# Antibody recognition of a Bacteroidota polyketide cyclase / dehydrase and lipid transport protein

The target is a polyketide cyclase / dehydrase and lipid transport protein from Bacteroidota: MLQLDTVIELPVSSHEVWAELTDFSKYPSWNPLITSVSGNWQVGNTVTITQNGVDSLSEVLVVKPGKELRWGGRICSGWLFDGEHYFLLTQNGDGTTTVVHGEKFTGVLVPLMEAKLMKAAKSGLMAMNEAFSKRFS

Starting antibody Fv, with heavy (HC) and light (LC) chains each numbered sequentially: VH: EVQLQQSGAELVKAGASVKLSCPASGLPSYSPISHWVKQRPEQGLEWIGRINTSNGAAKFDPKFQGKATITADTSSNTAYLQLSSLTSEDTAVYYCARKYQIFLGYWGQGTTLTVSS VL: DIQMTQSSSSFSVSLGDRVTITCKATEDIVVFLAWYQQKPGSAPRLLISGVTYLQTGVPSRFSGSGSGKDYTLSITSLQTEDVATYYCQQARKLPYTFGGGTKLEIK

In silico complex, binder last:
């Protein structure tokens, strides 16, 4: 298992962050990591996500408004591994929100590609964090 | 280029109050969180507090409650630190900083405050 | 409050040394850890964010690691410009707190 977390702080409430985070129709216009999201976002459903130009089927794992969005499943048809992508939101009480944005990887190919996967995941998460932060100007 | 140009050094009598300023330029519009940090001579760094300039909400380290007030002027993109009932313990360099991610990514040059008896 | 402890207040070091600075938190701070560099007469500079992420312009000889309560800053092949005081800082809970600092001195 390989897990990577990043953190940002946004100058708006967790409700406002949640609204922007879950407005999937806007993702193609701003999101450099996740360019398309479709499907019915209820826990247990299968949805389609385009990440790094790769379409995959994912299961919705957690939808807690203003607190947690999480999904998981196979990332790439050419690779035998599973990915889990998540956002954890904490309302800070001063009108700001702390967001932990991370990924977790498991499977037989993860040990073989660990350094390359860490580098790609870091770059992608950080790029999305920067773009997402710009949404709250 | 990001610039936090803090106000100049202050020499103030014990018991008085002082208001330090930190105008900022070159910051992204989505970075309105302003922090203040204290450093006594030959000492470490102490976080005083911060303000969300978009809504005026401030948070403080409890040990600065009643000592420090943080305000902001969004039209001039300036944060202020006011210190009251000054004592020799308040003699320090005071830094303003703006957030990067959740951390203190952009720092002013510091304002030296000297409290005389 | 979360307290941050840097066990060494100073190191006497030689150019080219590998230096390791440690930082311990009283609570799990997960990814909410940064390192700052402060040279005499200057403001602190954000060096590493989120435990491992080098800031723009920071030489690759710097690295960060750790998890839970225990974190390290490493410098391989120390250079003269690395002589400074280094602070860790947690941002998991308000109030934010710094370690006491670790000063590097050339012997």

Every structure and binding outcome described here is computed rather than measured.

## The strand around target Val7 and the nearby helix

The first variant combines HC P32Q and F103A with LC T52I and Y53F. In the parent, the starting design, HC Pro32 touches target Pro11, HC Phe103 touches target Val7, and LC Thr52 grazes target Lys122. LC Tyr53 hydrogen-bonds to the target's Asp5 backbone and rests against its Thr6, Lys122 and Met126. The variant is predicted to bind far worse, with no reliable placement on the target. Losing the tyrosine hydroxyl or the phenylalanine ring may contribute.

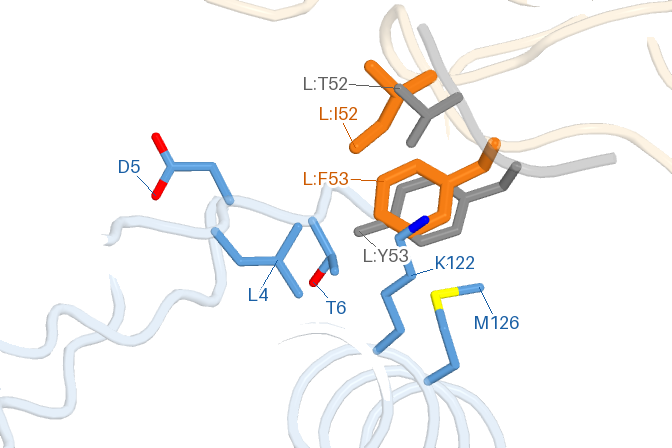
LC Y53F and T52I near target Asp5, Lys122 and Met126, with old side chains gray, new ones orange and target residues blue. These views use one predicted model apiece and draw its polar contacts as dashes; the text goes by what most predictions agree on, which may be fewer bonds.

LC Y53F returns alongside LC V30R and F32Q. LC Val30 only brushes target Asp5, whereas LC Phe32 covers target Val7, Thr98 and Val100. Predicted binding is far worse, and the geometry is unresolved. A flexible, polar glutamine may cover this largely nonpolar patch poorly.

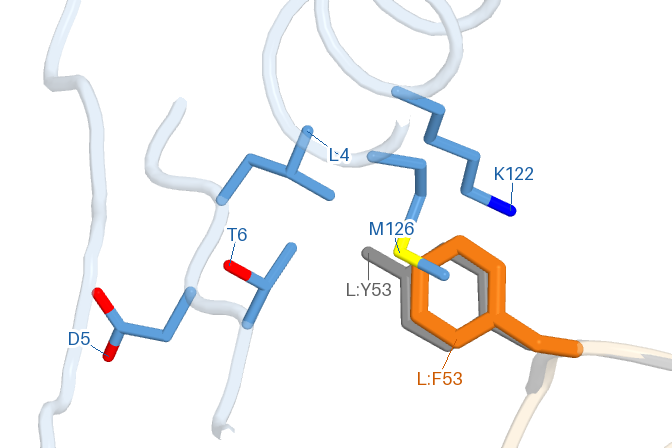
LC Y53F, overlaid on the parent's pose, beside target Asp5, Thr6 and Lys122.

The next variant carries HC Y30I, K59I and F103Y. HC Tyr30 hydrogen-bonds to target Glu130 and lies against target Ser133, Lys134 and Ser137; HC Lys59 and Phe103 meet target Asp94 and Val7, respectively. It is predicted to bind far worse. Without a dependable model of the complex, the cause remains open.

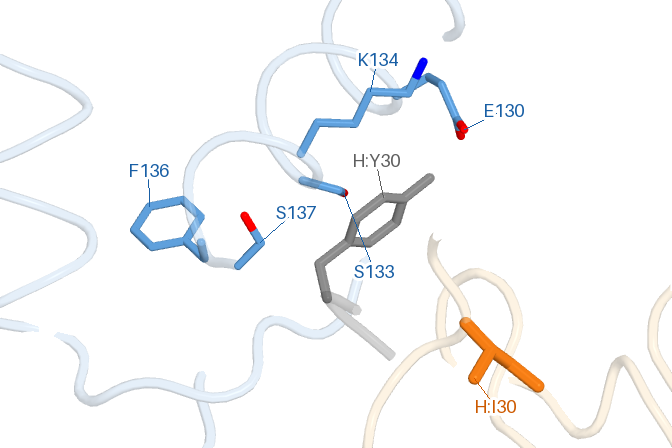
HC Y30I, superimposed on the parent's pose, near target Glu130, Lys134 and Ser137.

HC A57G and I102L come with LC Y53H. HC Ala57 touches target Asp94, HC Ile102 sits against target Val7, Glu9 and Thr98, and LC Tyr53 bonds to target Asp5. This combination is predicted to bind much worse and has no settled orientation. Leucine's different branching or histidine's shorter reach could disturb the fit along the strand.

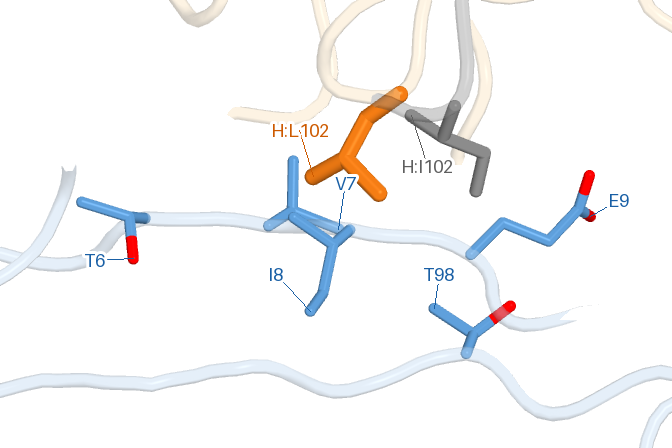
HC I102L, placed in the parent's pose, with target Val7, Glu9 and Thr98.

HC R50K, N55I and K99S, with LC Y53R, alter a set of polar contacts. HC Arg50 forms salt bridges with target Glu9 and Asp94 and a hydrogen bond with target Thr96. HC Asn55, HC Lys99 and LC Tyr53 bond to the target backbone at Asp94, Glu9 and Asp5, respectively. Binding is predicted to be far worse. No trustworthy complex emerges, perhaps because several backbone bonds are disturbed together.

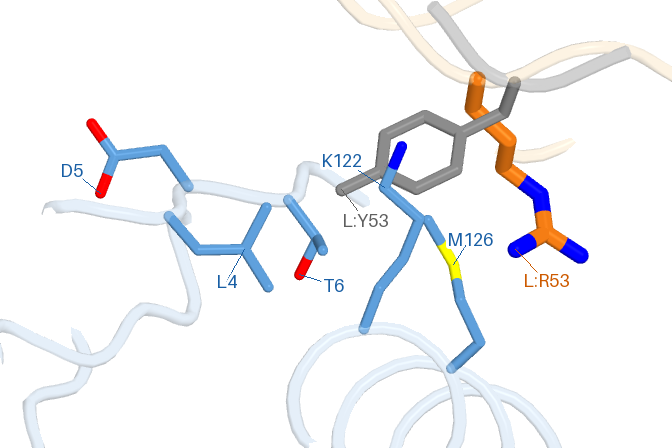
LC Y53R beside target Asp5, Lys122 and Met126.

HC Y30I and I102V are joined by LC V31D. The old HC residues contact the target around Glu130 and Val7, while LC Val31 touches target Asp5 and Val7. The variant is predicted to bind far worse, and its contacts cannot be assigned. Repulsion between the new aspartate and target Asp5 is one plausible cost.

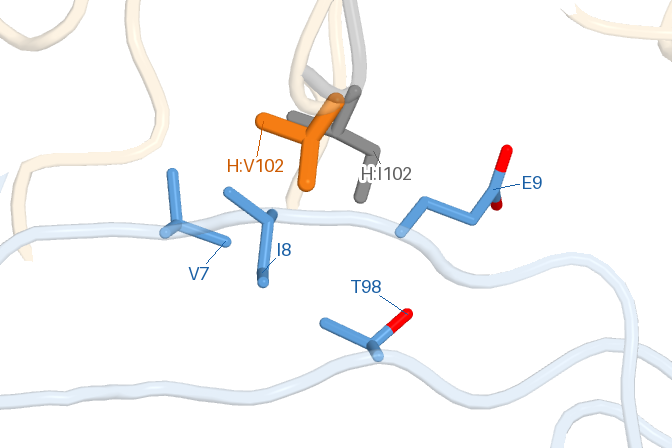
HC I102V, overlaid on the parent's pose, near target Val7, Glu9 and Thr98.

In HC S29T, Y30M and I102L, the first two mutations replace residues touching target Ser137, and the third reshapes the contact with target Val7, Glu9 and Thr98. The prediction is much worse binding, with no clear docking. HC I102L recurs from an earlier unfavorable variant, but its own effect is not isolated.

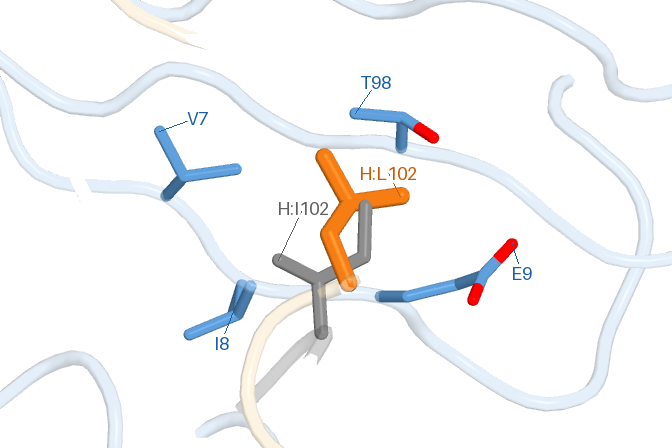
HC I102L against target Val7, Ile8, Glu9 and Thr98.

Another variant combines HC Y30F and R50K with LC V31Y. It removes the hydroxyl bonded to target Glu130, shortens the cation bridging target Glu9 and Asp94, and enlarges the residue beside target Asp5 and Val7. It is predicted to bind far worse. Crowding at LC position 31 is possible, though the placement is too uncertain to show it.

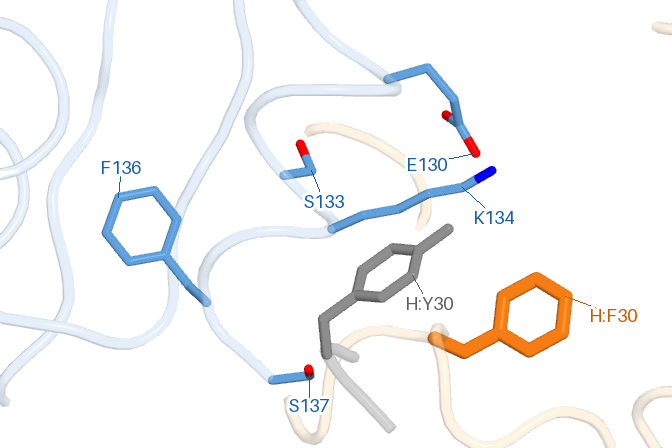
HC Y30F, set onto the parent's pose, near target Glu130, Ser133 and Lys134.

## The surface from target Glu9 to Glu16

HC S31R, P32Y and A57V are introduced with LC K93R. HC Ser31 and LC Lys93 have no persistent target contact, while HC Pro32 touches target Pro11 and HC Ala57 touches target Asp94. The variant is predicted to bind far better and becomes the parent.

HC Arg31 forms a salt bridge with target Glu16, hydrogen-bonds to the target's Phe136 backbone, and lies along its Pro11, Val12 and Phe136. Arginine's long stem and charged tip suit this mixed surface and probably explain much of the gain, although no variant isolates the mutation. HC Tyr32 only grazes target Pro11, HC Val57 still meets target Asp94, and LC Arg93 stays unengaged. Elsewhere, HC Pro28 reaches target Ser137 and HC Ile33 gains target Glu9 and Pro11, while HC Tyr30 releases target Glu130, Ser133 and Lys134.

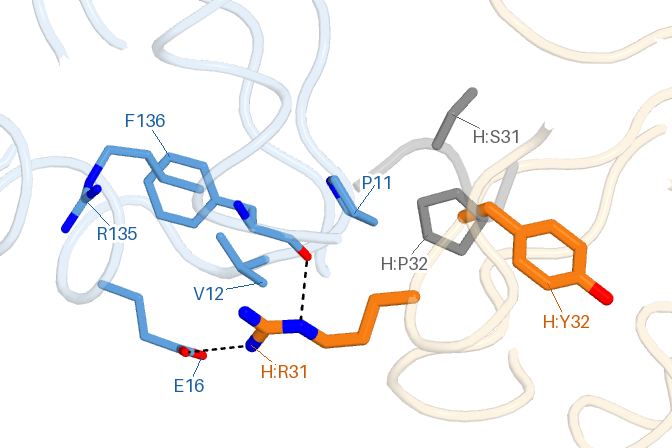
HC S31R and P32Y near target Pro11, Glu16 and Phe136, with the old binder overlaid on the new pose.

On this parent come HC R50N and Q101L with LC V31W. HC Arg50 bridges target Glu9 and Asp94, HC Gln101 touches target Ile8 and pairs backbones with target Glu9, and LC Val31 meets target Asp5 and Val7. Predicted binding is far worse, with no credible bound arrangement. Neutral asparagine cannot keep the salt bridges, and tryptophan may crowd the strand.

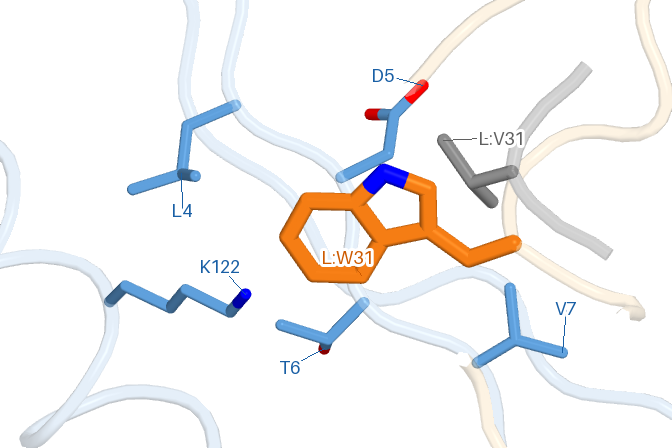
LC V31W near target Asp5, Thr6 and Val7.

HC S29P, Y30K and K99I follow. HC Ser29 now lacks a stable contact, HC Tyr30 touches only target Ser137, and HC Lys99 lies against target Glu9 and bonds to its backbone. This variant is predicted to bind better and is carried forward.

HC Ile99 still touches target Glu9, without the hydrogen bond, and neither HC Pro29 nor HC Lys30 steadily engages the target. HC Tyr100 loses a hydrogen bond to target Glu130, and HC Phe103 and LC Val31 ease away from target Val7. These contacts do not explain the improvement; more favorable loop conformations are one possibility.

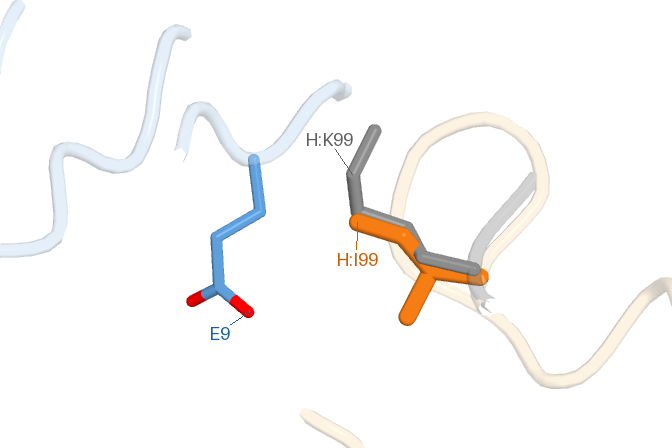
HC K99I beside target Glu9.

## The central strand and its flanks

HC R31L, I102D and F103Y are combined with LC Y53F. HC Arg31 holds target Glu16 and Phe136, HC Ile102 spans target Val7 to Glu9, HC Phe103 skims target Val7, and LC Tyr53 bonds to target Asp5. The variant is predicted to bind far worse and cannot be positioned reliably. Likely costs include the lost salt bridge, the missing LC hydroxyl and a new negative charge beside target Glu9.

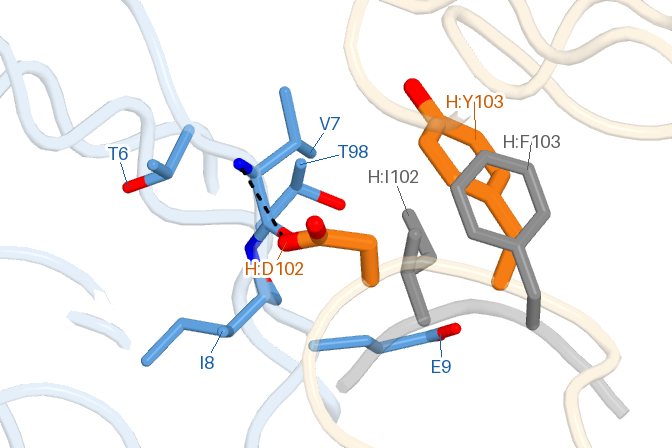
HC I102D and F103Y near target Val7, Ile8 and Glu9.

Next are HC R50K and I102F with LC T52I. HC Arg50 engages target Glu9, Asp94 and Thr96, HC Ile102 lies along target Val7 to Glu9, and LC Thr52 scarcely reaches target Lys122. Binding is predicted to be better, making this the new parent.

HC Lys50 keeps both salt bridges but drops the bond to target Thr96. HC Phe102 extends its coverage to target Thr98, and LC Ile52 settles against target Lys122. HC Tyr100 regains target Glu130, and HC Gln101 reaches the target's Asn129 and Met126 backbone. Hydrogen bonds from HC Asn52 to target Pro11 and from LC Tyr96 to target Glu9 disappear. Fuller nonpolar packing plausibly outweighs the losses. HC R50K and LC T52I both occur in earlier unfavorable variants, so a poor combination need not rule out its members.

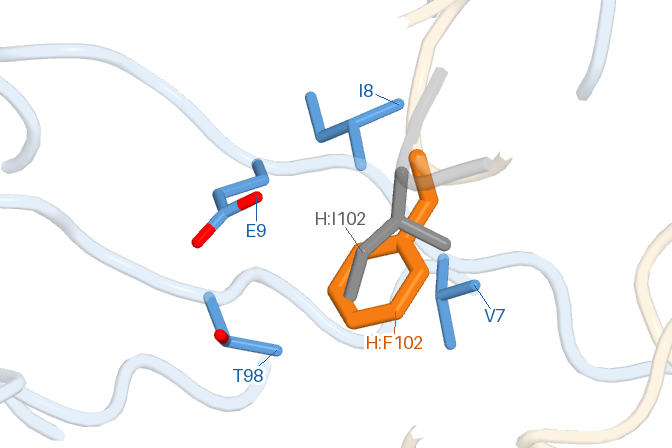
HC I102F against target Val7, Ile8, Glu9 and Thr98.

HC P28Y, N52S, S54Y and Y100A change all three HC loops. HC Pro28 touches target Ser137, and HC Asn52 meets the target's Pro11, Thr96 and Asp94 backbone. HC Ser54 hydrogen-bonds to the target's Pro11 backbone, and HC Tyr100 to its Glu130. The variant is predicted to bind far worse.

HC Tyr54 touches target Pro11 and Val12 and hydrogen-bonds to target Glu16. However, HC Tyr28 and Ala100 make no lasting contact, and HC Ser52 keeps only glancing ones. The new interactions apparently cannot repay these losses.

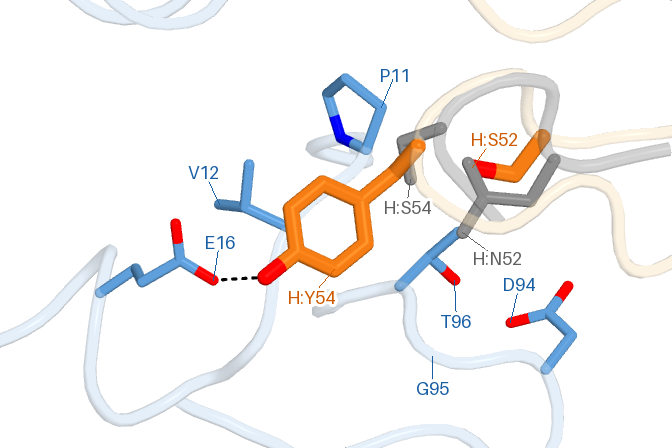
HC S54Y and N52S near target Pro11, Glu16, Asp94 and Thr96.

HC P28N accompanies LC F32I and S49R. HC Pro28 rests on target Ser137, LC Phe32 covers target Val7 and Thr98, and the framework residue LC Ser49 brushes target Met126. This variant is predicted to bind worse, so the parent stays.

HC Asn28 and LC Ile32 disengage, and LC Arg49 still only brushes target Met126. HC Pro29 takes over target Ser137, but HC Phe103 loses target Val7. Thinner coverage of that valine is a likely cost.

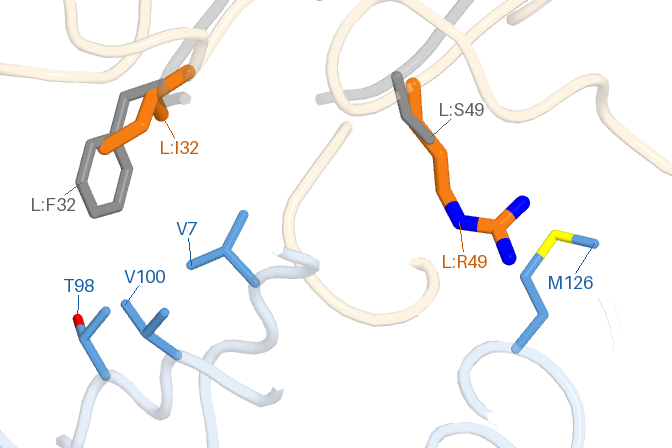
LC F32I and S49R with target Val7, Thr98, Val100 and Met126.

## The whole interface

The best design is predicted to bind far better than the start. It carries HC S29P, Y30K, S31R, P32Y, R50K, A57V, K99I and I102F, with LC T52I and K93R.

Its sequence: VH: EVQLQQSGAELVKAGASVKLSCPASGLPPKRYISHWVKQRPEQGLEWIGKINTSNGVAKFDPKFQGKATITADTSSNTAYLQLSSLTSEDTAVYYCARIYQFFLGYWGQGTTLTVSS VL: DIQMTQSSSSFSVSLGDRVTITCKATEDIVVFLAWYQQKPGSAPRLLISGVIYLQTGVPSRFSGSGSGKDYTLSITSLQTEDVATYYCQQARRLPYTFGGGTKLEIK

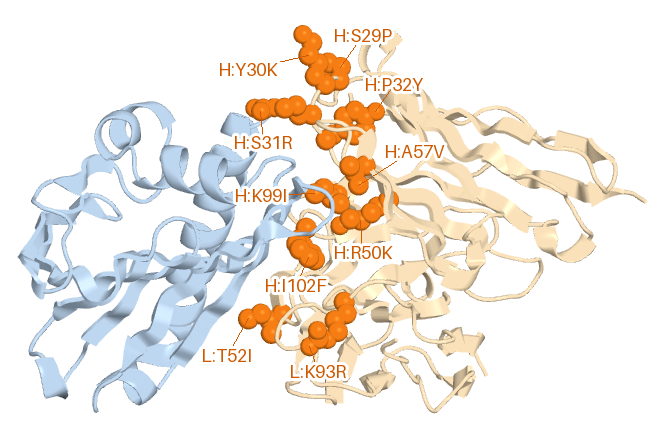
The final complex, with the target pale blue, the binder pale orange and side chains that differ from the start as orange spheres.

Because mutations always come in groups, preferences at single positions are inferences. The predictions favor aromatic coverage of target Val7 and Thr98 by HC Phe102 and LC Phe32, with HC Phe103 alongside and nonpolar LC Ile52 against target Lys122. They favor cations facing the target's acids: HC Arg31 at Glu16, and lysine or arginine at HC position 50 between Glu9 and Asp94. They also favor keeping the hydrogen bonds that HC Asn52, Ser54, Asn55 and Gln101 and LC Tyr53 make to the target backbone.

The predictions argue against acidic side chains beside target Asp5 or Glu9, bulky rings at LC position 31, replacing LC Phe32 or Tyr53, and giving up the positive charge at HC position 31 or 50.